# Shaping a minibinder for a SpoIIAA-like protein

The starting design is a 64-residue minibinder whose two helices and connecting loop lie against a largely nonpolar surface of its target, a SpoIIAA-like protein from Pseudomonadota.

Starting design: MDNEDEEEFLKLLSAGAEAFRIAIESKGDGLEDISDEEAEKFLDKFAEEAIESFEKYLEKKRKQ

Target: MIAILPAPPHLAAFRFDGLLSGEDFDVCVGEVERRLATQPRINLFCDMTRHGGITLDALAKDMRYAFGHFGELGRYARCAIVTDRPWIAAIAGVEDAMLSHTEMRCFAPAQREAAMAWAREVPSGPR

Co-folded model of the target and the binder:
């Protein structure tokens, strides 16, 4: 289950509840693409404090989307992830270190407001 | 040019594989329970699909 949170045009913000399915991923893609229709670059905010896992189907869709849109990955400037789960923080760290265009940060649940504030900042201009 | 895209693609592929392995090691707190065999098949299948997607990207770029 995914809730789309209120956000300015350059931010796609989500709260993830329980098990994440392929249908939940489709909801995320729809919101991301709606914002990319008017914004050259966007930020993401993902509240994963209530998340209960991910299906293989959802993971497969995510991976296919990333590779199918390889030339557009530079349009994602920041991704804020709120979680207390060490494995999610480890993944965010790997992705932040390896992705050339996207800054990824993991925030503890107590720092949710700081995460949102960072994600709401307008993406930087050209490099 | 194509060499730089290939380097970035391989980084993305490596990052995805590492993230997947971290998720399956979470033991029920992450990815749904799957066998080691299912995990290997998943990775093999998506490596093949990722390469196919990249080849299509390169072909479209050359036609421009």
């Amino acid at each position: 289950m995914i809730a789309i949170l209120p956000a300015p045009p350059h931010l796609a913000a989500f709260r993830f509840d329980g098990l994440l399915s392929g249908e939940d991923f489709d909801v995320c893609v729809g919101e991301v693409e709606r914002r990319l229709a008017t914004q050259p670059r966007i930020n993401l905010f993902c509240d994963m404090t209530r998340h209960g896992g991910i299906t293989l189907d959802a993971l497969a869709k995510d991976m296919r989307y990333a590779f199918g849109h390889f030339g557009e990955l530079g349009r994602y400037a920041r991704c804020a992830i709120v979680t207390d789960r060490p494995w999610i923080a480890a993944i965010a760290g790997v992705e932040d270190a390896m992705l050339s265009h996207t800054e990824m940060r993991c925030f503890a649940p107590a720092q949710r407001e700081a995460a949102m504030a960072w994600a709401r900042e307008v993406p930087s201009g050209p490099r | 040019m194509d060499n730089e895209d290939e380097e970035e693609f391989l980084k993305l592929l490596s990052a995805g594989a590492e993230a997947f392995r971290i998720a399956i090691e979470s033991k029920g707190d992450g990815l749904e329970d799957i066998s080691d065999e299912e995990a290997e098949k998943f990775l093999d299948k998506f490596a093949e699909e990722a390469i196919e997607s990249f080849e299509k990207y390169l072909e479209k770029k050359r036609k421009q």

Binder helix 1 runs from the target's Phe67 and Phe70 to its Trp87 and Ile91. The loop hydrogen-bonds to the backbone of target Ile54, and helix 2 returns across target Leu56, Met63 and Phe67. All structures and outcomes here come from predicting each complex and scoring its interface by computer, not from measurement. Mutations always refer to the binder.

## Round 1

What does Gly16Lys + Ala19Ser do in helix 1?

It scores far below the starting design. Gly16 originally has no stable contact, while Ala19 rests against target Ile91. The variant cannot be placed reliably, so contacts offer no explanation.

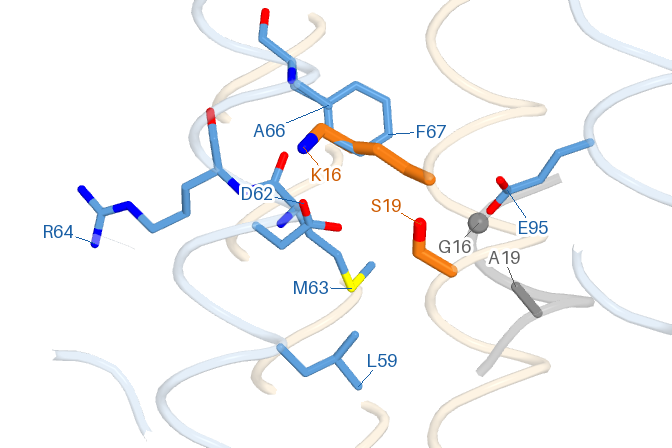
Gly16Lys + Ala19Ser is overlaid on the earlier pose near target Asp62, Met63 and Glu95, with old side chains gray, new ones orange and target residues blue. These views use one predicted model apiece and draw its polar contacts as dashes; the description keeps to bonds found in a majority of the models.

## Round 2

How does Glu18Lys + Ile22Phe + Ile34Val fare?

The calculation strongly disfavors it. Beforehand, Glu18 touches target Val94, Ile22 nestles among target Trp87, Ala90 and Ile91, and loop residue Ile34 grazes target Leu56. Afterward, no dependable binding arrangement emerges. A ring may be too bulky at position 22, but that change is not tested alone.

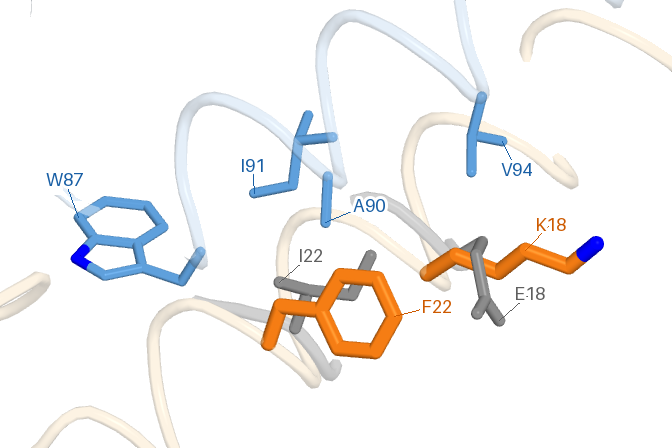
Glu18Lys and Ile22Phe appear beside target Trp87, Ala90, Ile91 and Val94.

## Round 3

What follows from Asp29Pro in the loop?

It scores above the starting design and becomes the best design so far. Asp29 forms a salt bridge with target Arg85 and hydrogen-bonds to target Trp87. Pro29 instead lies against target Gly52 and Gly53 and takes over backbone hydrogen bonding to target Ile54 from binder Gly30 and Glu32. Proline's rigid ring plausibly steadies the loop against the backbone that these glycines leave exposed.

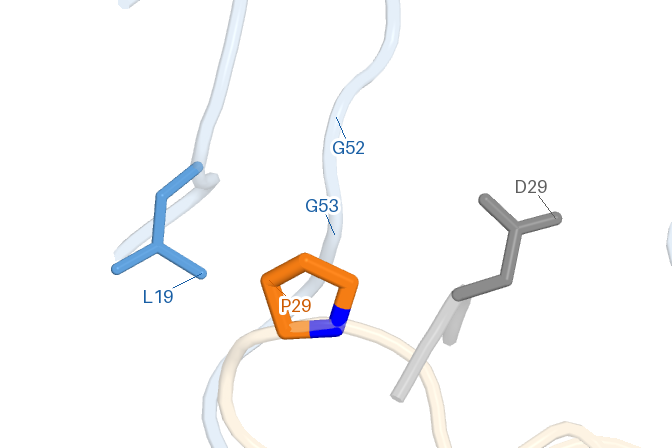
Asp29Pro is shown near target Leu19, Gly52 and Gly53, with the old binder overlaid on the new pose.

## Round 4

Where does Ala19Pro + Glu49Asp land?

It scores far below the Pro29 design, with no trustworthy placement. Before the change, Ala19 contacts target Ile91 and Glu49, in helix 2, pairs with target Arg64. Proline probably disrupts helix 1, and the shorter aspartate may struggle to reach the arginine.

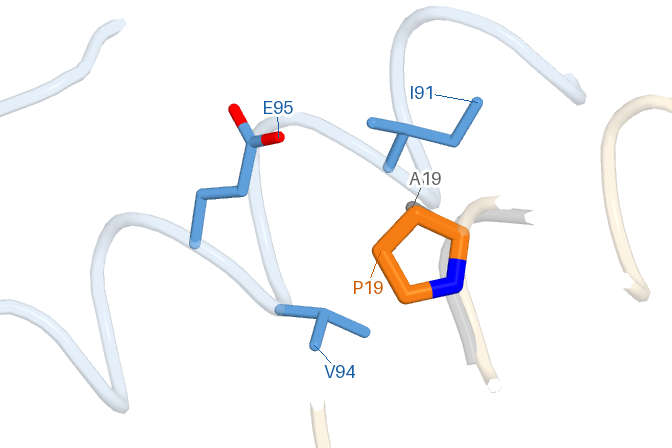
Ala19Pro is drawn with target Ile91, Val94 and Glu95.

## Round 5

What happens with Phe9Tyr + Ala50Leu, one mutation in each helix?

The pair is computed to be highly unfavorable. Position 9 still touches target Phe67 and Phe70, and position 50 still touches Phe67. Binder Lys45 now approaches the similarly charged target Arg64. Repulsion, a buried hydroxyl or crowding by leucine could contribute, but the contacts do not settle it.

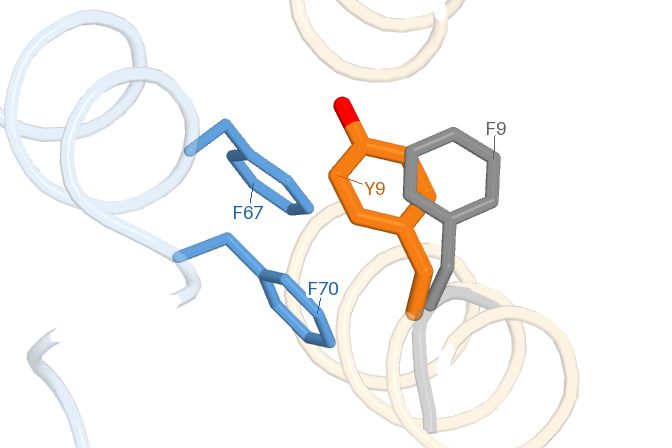
Phe9Tyr appears with target Phe67 and Phe70.

## Round 6

How does the calculation treat Leu13Phe + Phe42Met + Phe46Arg?

It heavily disfavors them and finds no convincing placement. In the best design so far, Leu13 meets target Phe67, Phe42 covers target Leu56, Leu59, Ala60 and Met63, and Phe46 meets Met63 and Phe67. Arginine's charge may suit this oily patch poorly, though any of the three mutations could be responsible.

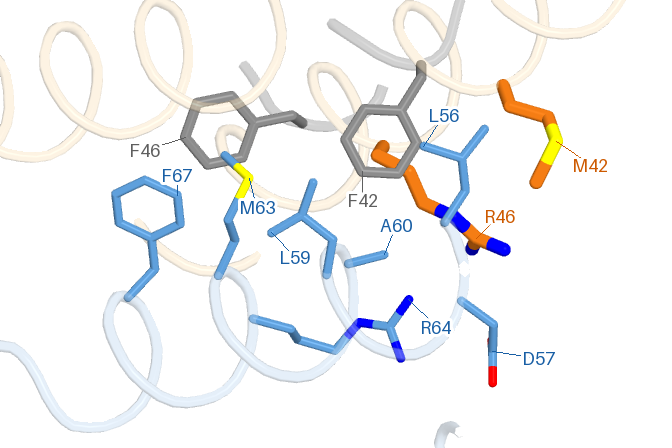
Phe42Met and Phe46Arg are shown near target Leu56, Leu59, Ala60, Met63 and Phe67.

## Round 7

What does Gly16Lys + Ala19Ser do in the Pro29 design?

The calculation favors the pair, and both mutations are carried forward. Where Gly16 only brushes target Met63, Lys16 lies along target Met63 and Phe67 and forms salt bridges with target Asp62 and Glu95. Ser19 keeps alanine's contact with target Ile91 and adds a hydrogen bond to Glu95.

The same pair scores far below the start in round 1, and only Asp29Pro distinguishes the backgrounds. Perhaps the altered loop seats the binder in a way that accommodates these side chains.

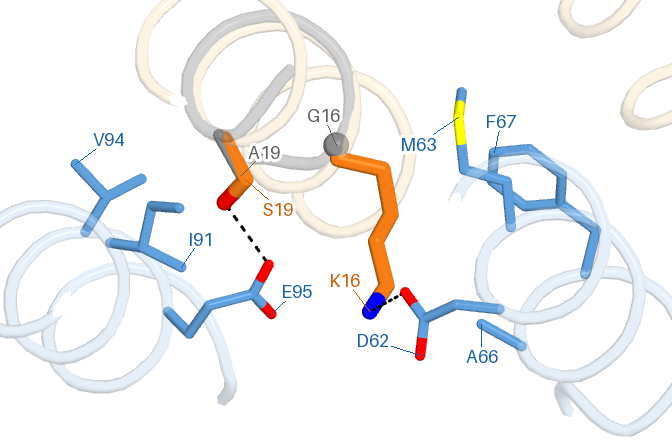
Gly16Lys + Ala19Ser is drawn among target Asp62, Met63, Phe67, Ile91 and Glu95.

## Round 8

What is the effect of Lys16Leu?

It scores about level with the best design so far, so Lys16 stays. Leucine loses both salt bridges but still touches target Met63 and Phe67. Nonpolar packing may therefore serve about as well here as lysine's mixture of packing and charge.

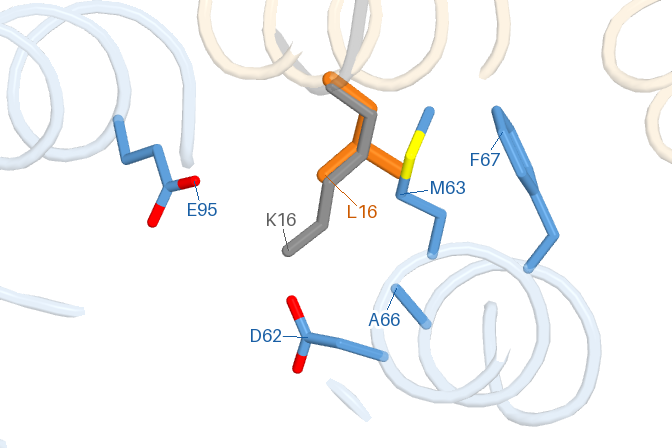
Lys16Leu appears beside target Asp62, Met63, Phe67 and Glu95.

## Round 9

How does Glu8Met + Leu12Val, early in helix 1, compare?

It is computed to be roughly neutral and is not kept. Position 8 retains target Phe70 but loses its hydrogen bond to target Ser100. The smaller Val12 retains target Phe67 and Leu73 but loses Ala66. Either those lost contacts matter little or the mutations offset each other.

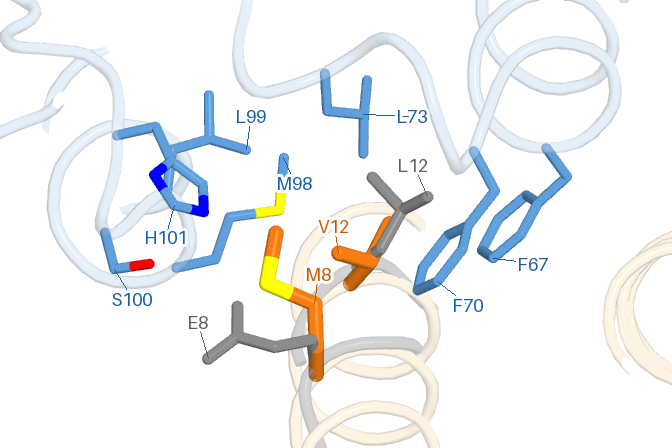
Glu8Met + Leu12Val is shown with target Phe67, Phe70, Leu73 and Ser100.

## Round 10

What comes of Leu13Phe + Gly30Ala?

The variant scores far below the best design so far, and its position on the target is uncertain. Beforehand, Leu13 presses against target Phe67, while Gly30 skims target Leu19 and residues 54 to 56. Leu13Phe also features in round 6, suggesting crowding, although the loop may need glycine's flexibility.

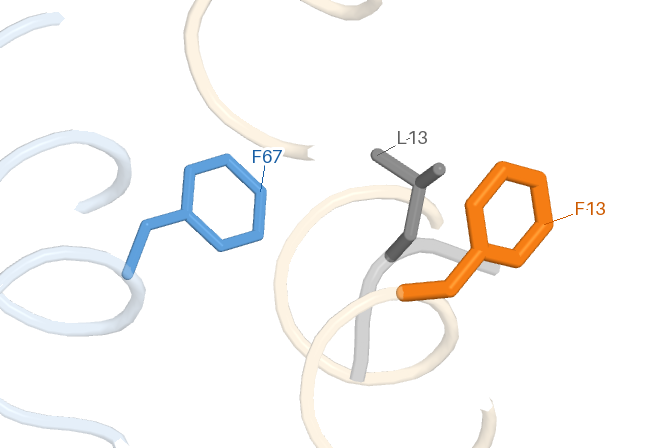
Leu13Phe is overlaid on the earlier pose beside target Phe67.

## Round 11

How does Glu18Ile in helix 1 score?

It scores above the best design so far and is kept. Both side chains contact target Val94, but isoleucine probably makes a better partner for that nonpolar residue than charged glutamate does. Elsewhere, binder Leu12 gains target Phe70 and binder Ala23 gains target Trp87.

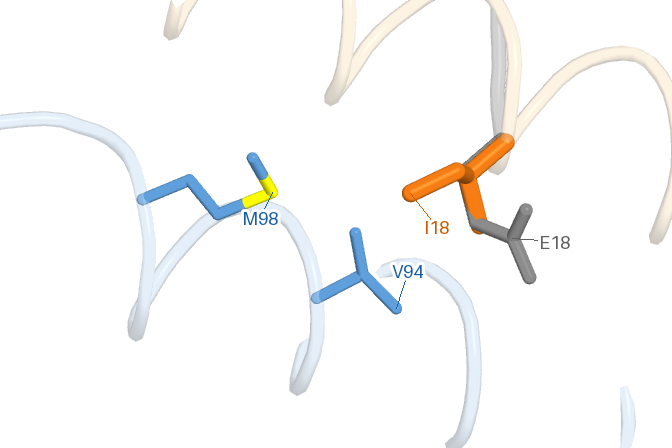
Glu18Ile is drawn next to target Val94 and Met98.

## Round 12

What does Ala23Met do near the end of helix 1?

The score hardly moves, and Ala23 stays. Methionine keeps target Leu59 and exchanges target Trp87 for Ile91, apparently trading one nonpolar contact for another of similar worth.

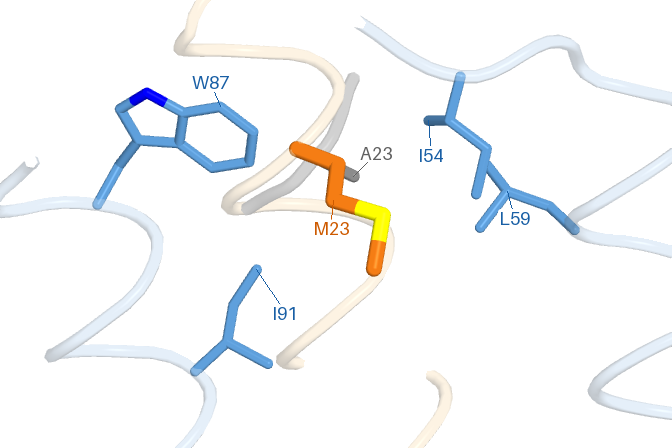
Ala23Met appears among target Ile54, Leu59, Trp87 and Ile91.

## Round 13

What results from Gly28Val + Phe46Met + Ser53Glu?

The combination is computed to be favorable and is carried forward. In the loop, Val28 reaches target Gly53 and Trp87, where glycine has no lasting contact. In helix 2, Met46 keeps target Met63 and swaps Phe67 for Ala60, while Glu53 keeps target Phe67 and adds Gly68. Broader coverage may explain the gain, but no single mutation can be credited.

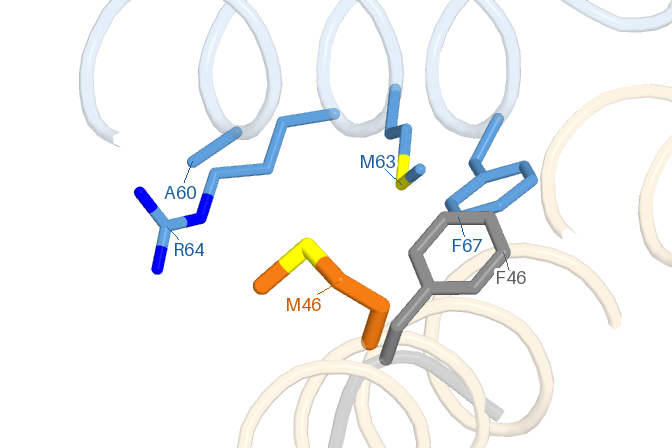
Phe46Met is shown with target Ala60, Met63, Arg64 and Phe67.

## Round 14

How does Ser14Gln + Phe20Val fare in helix 1?

The calculation shows no clear preference, so the pair is not adopted. Position 14 only grazes target Met98 either way. Val20 keeps target Leu59 but loses Leu56 and Met63. New contacts elsewhere, including binder Ala15 with target Leu99, may compensate.

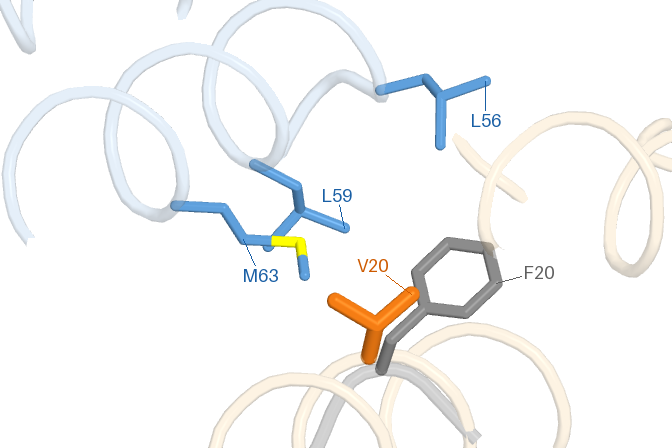
Phe20Val appears near target Leu56, Leu59 and Met63.

## Round 15

What is the outcome of Leu12Phe?

It scores below the best design so far. The ring keeps leucine's target partners, Ala66, Phe67, Leu73 and Leu99, and adds Phe70. However, binder Phe9, Lys16 and Ile18 lose target Phe67, Met63 and Met98, respectively. The extra bulk may shift helix 1 at its neighbors' expense.

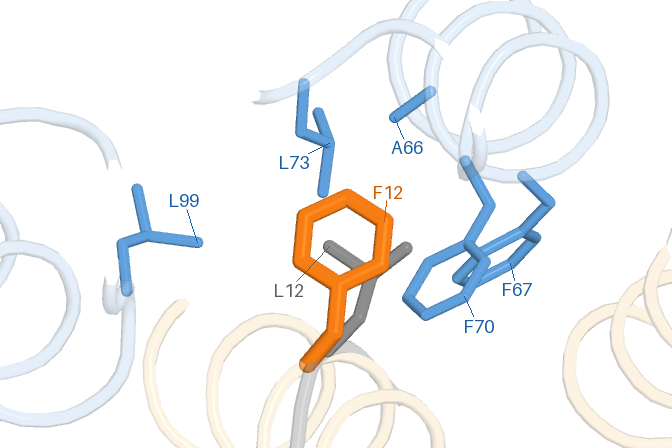
Leu12Phe is drawn among target Ala66, Phe67, Phe70, Leu73 and Leu99.

## Round 16

Where does Ile51Phe in helix 2 leave the design?

It scores about the same and is not kept. Neither side chain makes a stable contact with the target, which probably explains the indifference.

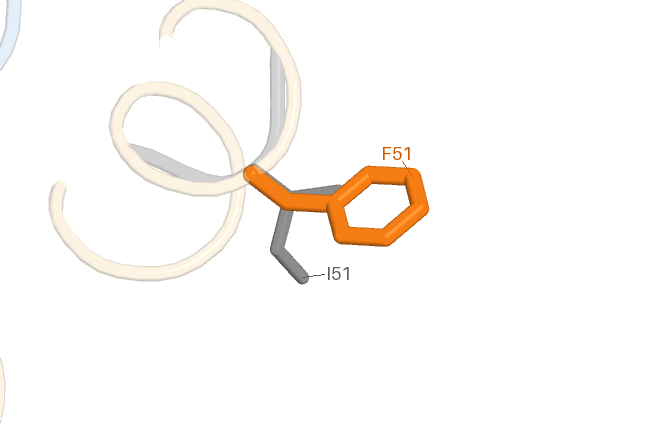
Ile51Phe is shown with no target residue near enough to draw.

## What this target wants

The best design overall comes from round 13 and scores far above the start. It carries Gly16Lys + Glu18Ile + Ala19Ser + Gly28Val + Asp29Pro + Phe46Met + Ser53Glu.

Final design: MDNEDEEEFLKLLSAKAISFRIAIESKVPGLEDISDEEAEKFLDKMAEEAIEEFEKYLEKKRKQ

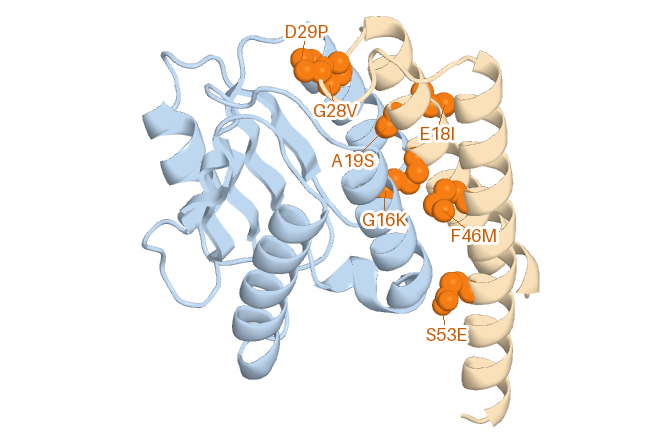
The final complex shows the target in pale blue and the binder in pale orange, with side chains that differ from the start as orange spheres.

The predictions favor a broad nonpolar face. Binder Phe9, Leu12 and Leu13 gather around target Phe67, Ile18 meets target Val94, Ile22 meets target Trp87 and Ile91, and Phe42 and Met46 cover target Ala60 and Met63. In the loop, they favor proline at 29 against the target's glycines. With that proline present, they also favor Lys16 and Ser19 together, facing the target's acidic Asp62 and Glu95, although leucine at 16 scores similarly. Val28, Met46 and Glu53 are supported only as a set.

The calculation disfavors phenylalanine at 12. It also argues against phenylalanine at 13 or 22, proline at 19, arginine at 46, and tyrosine at 9 with leucine at 50, though these appear only in combinations. Predicted binding appears to depend more on fit than on added bulk, and a mutation's value can reverse with the rest of the design.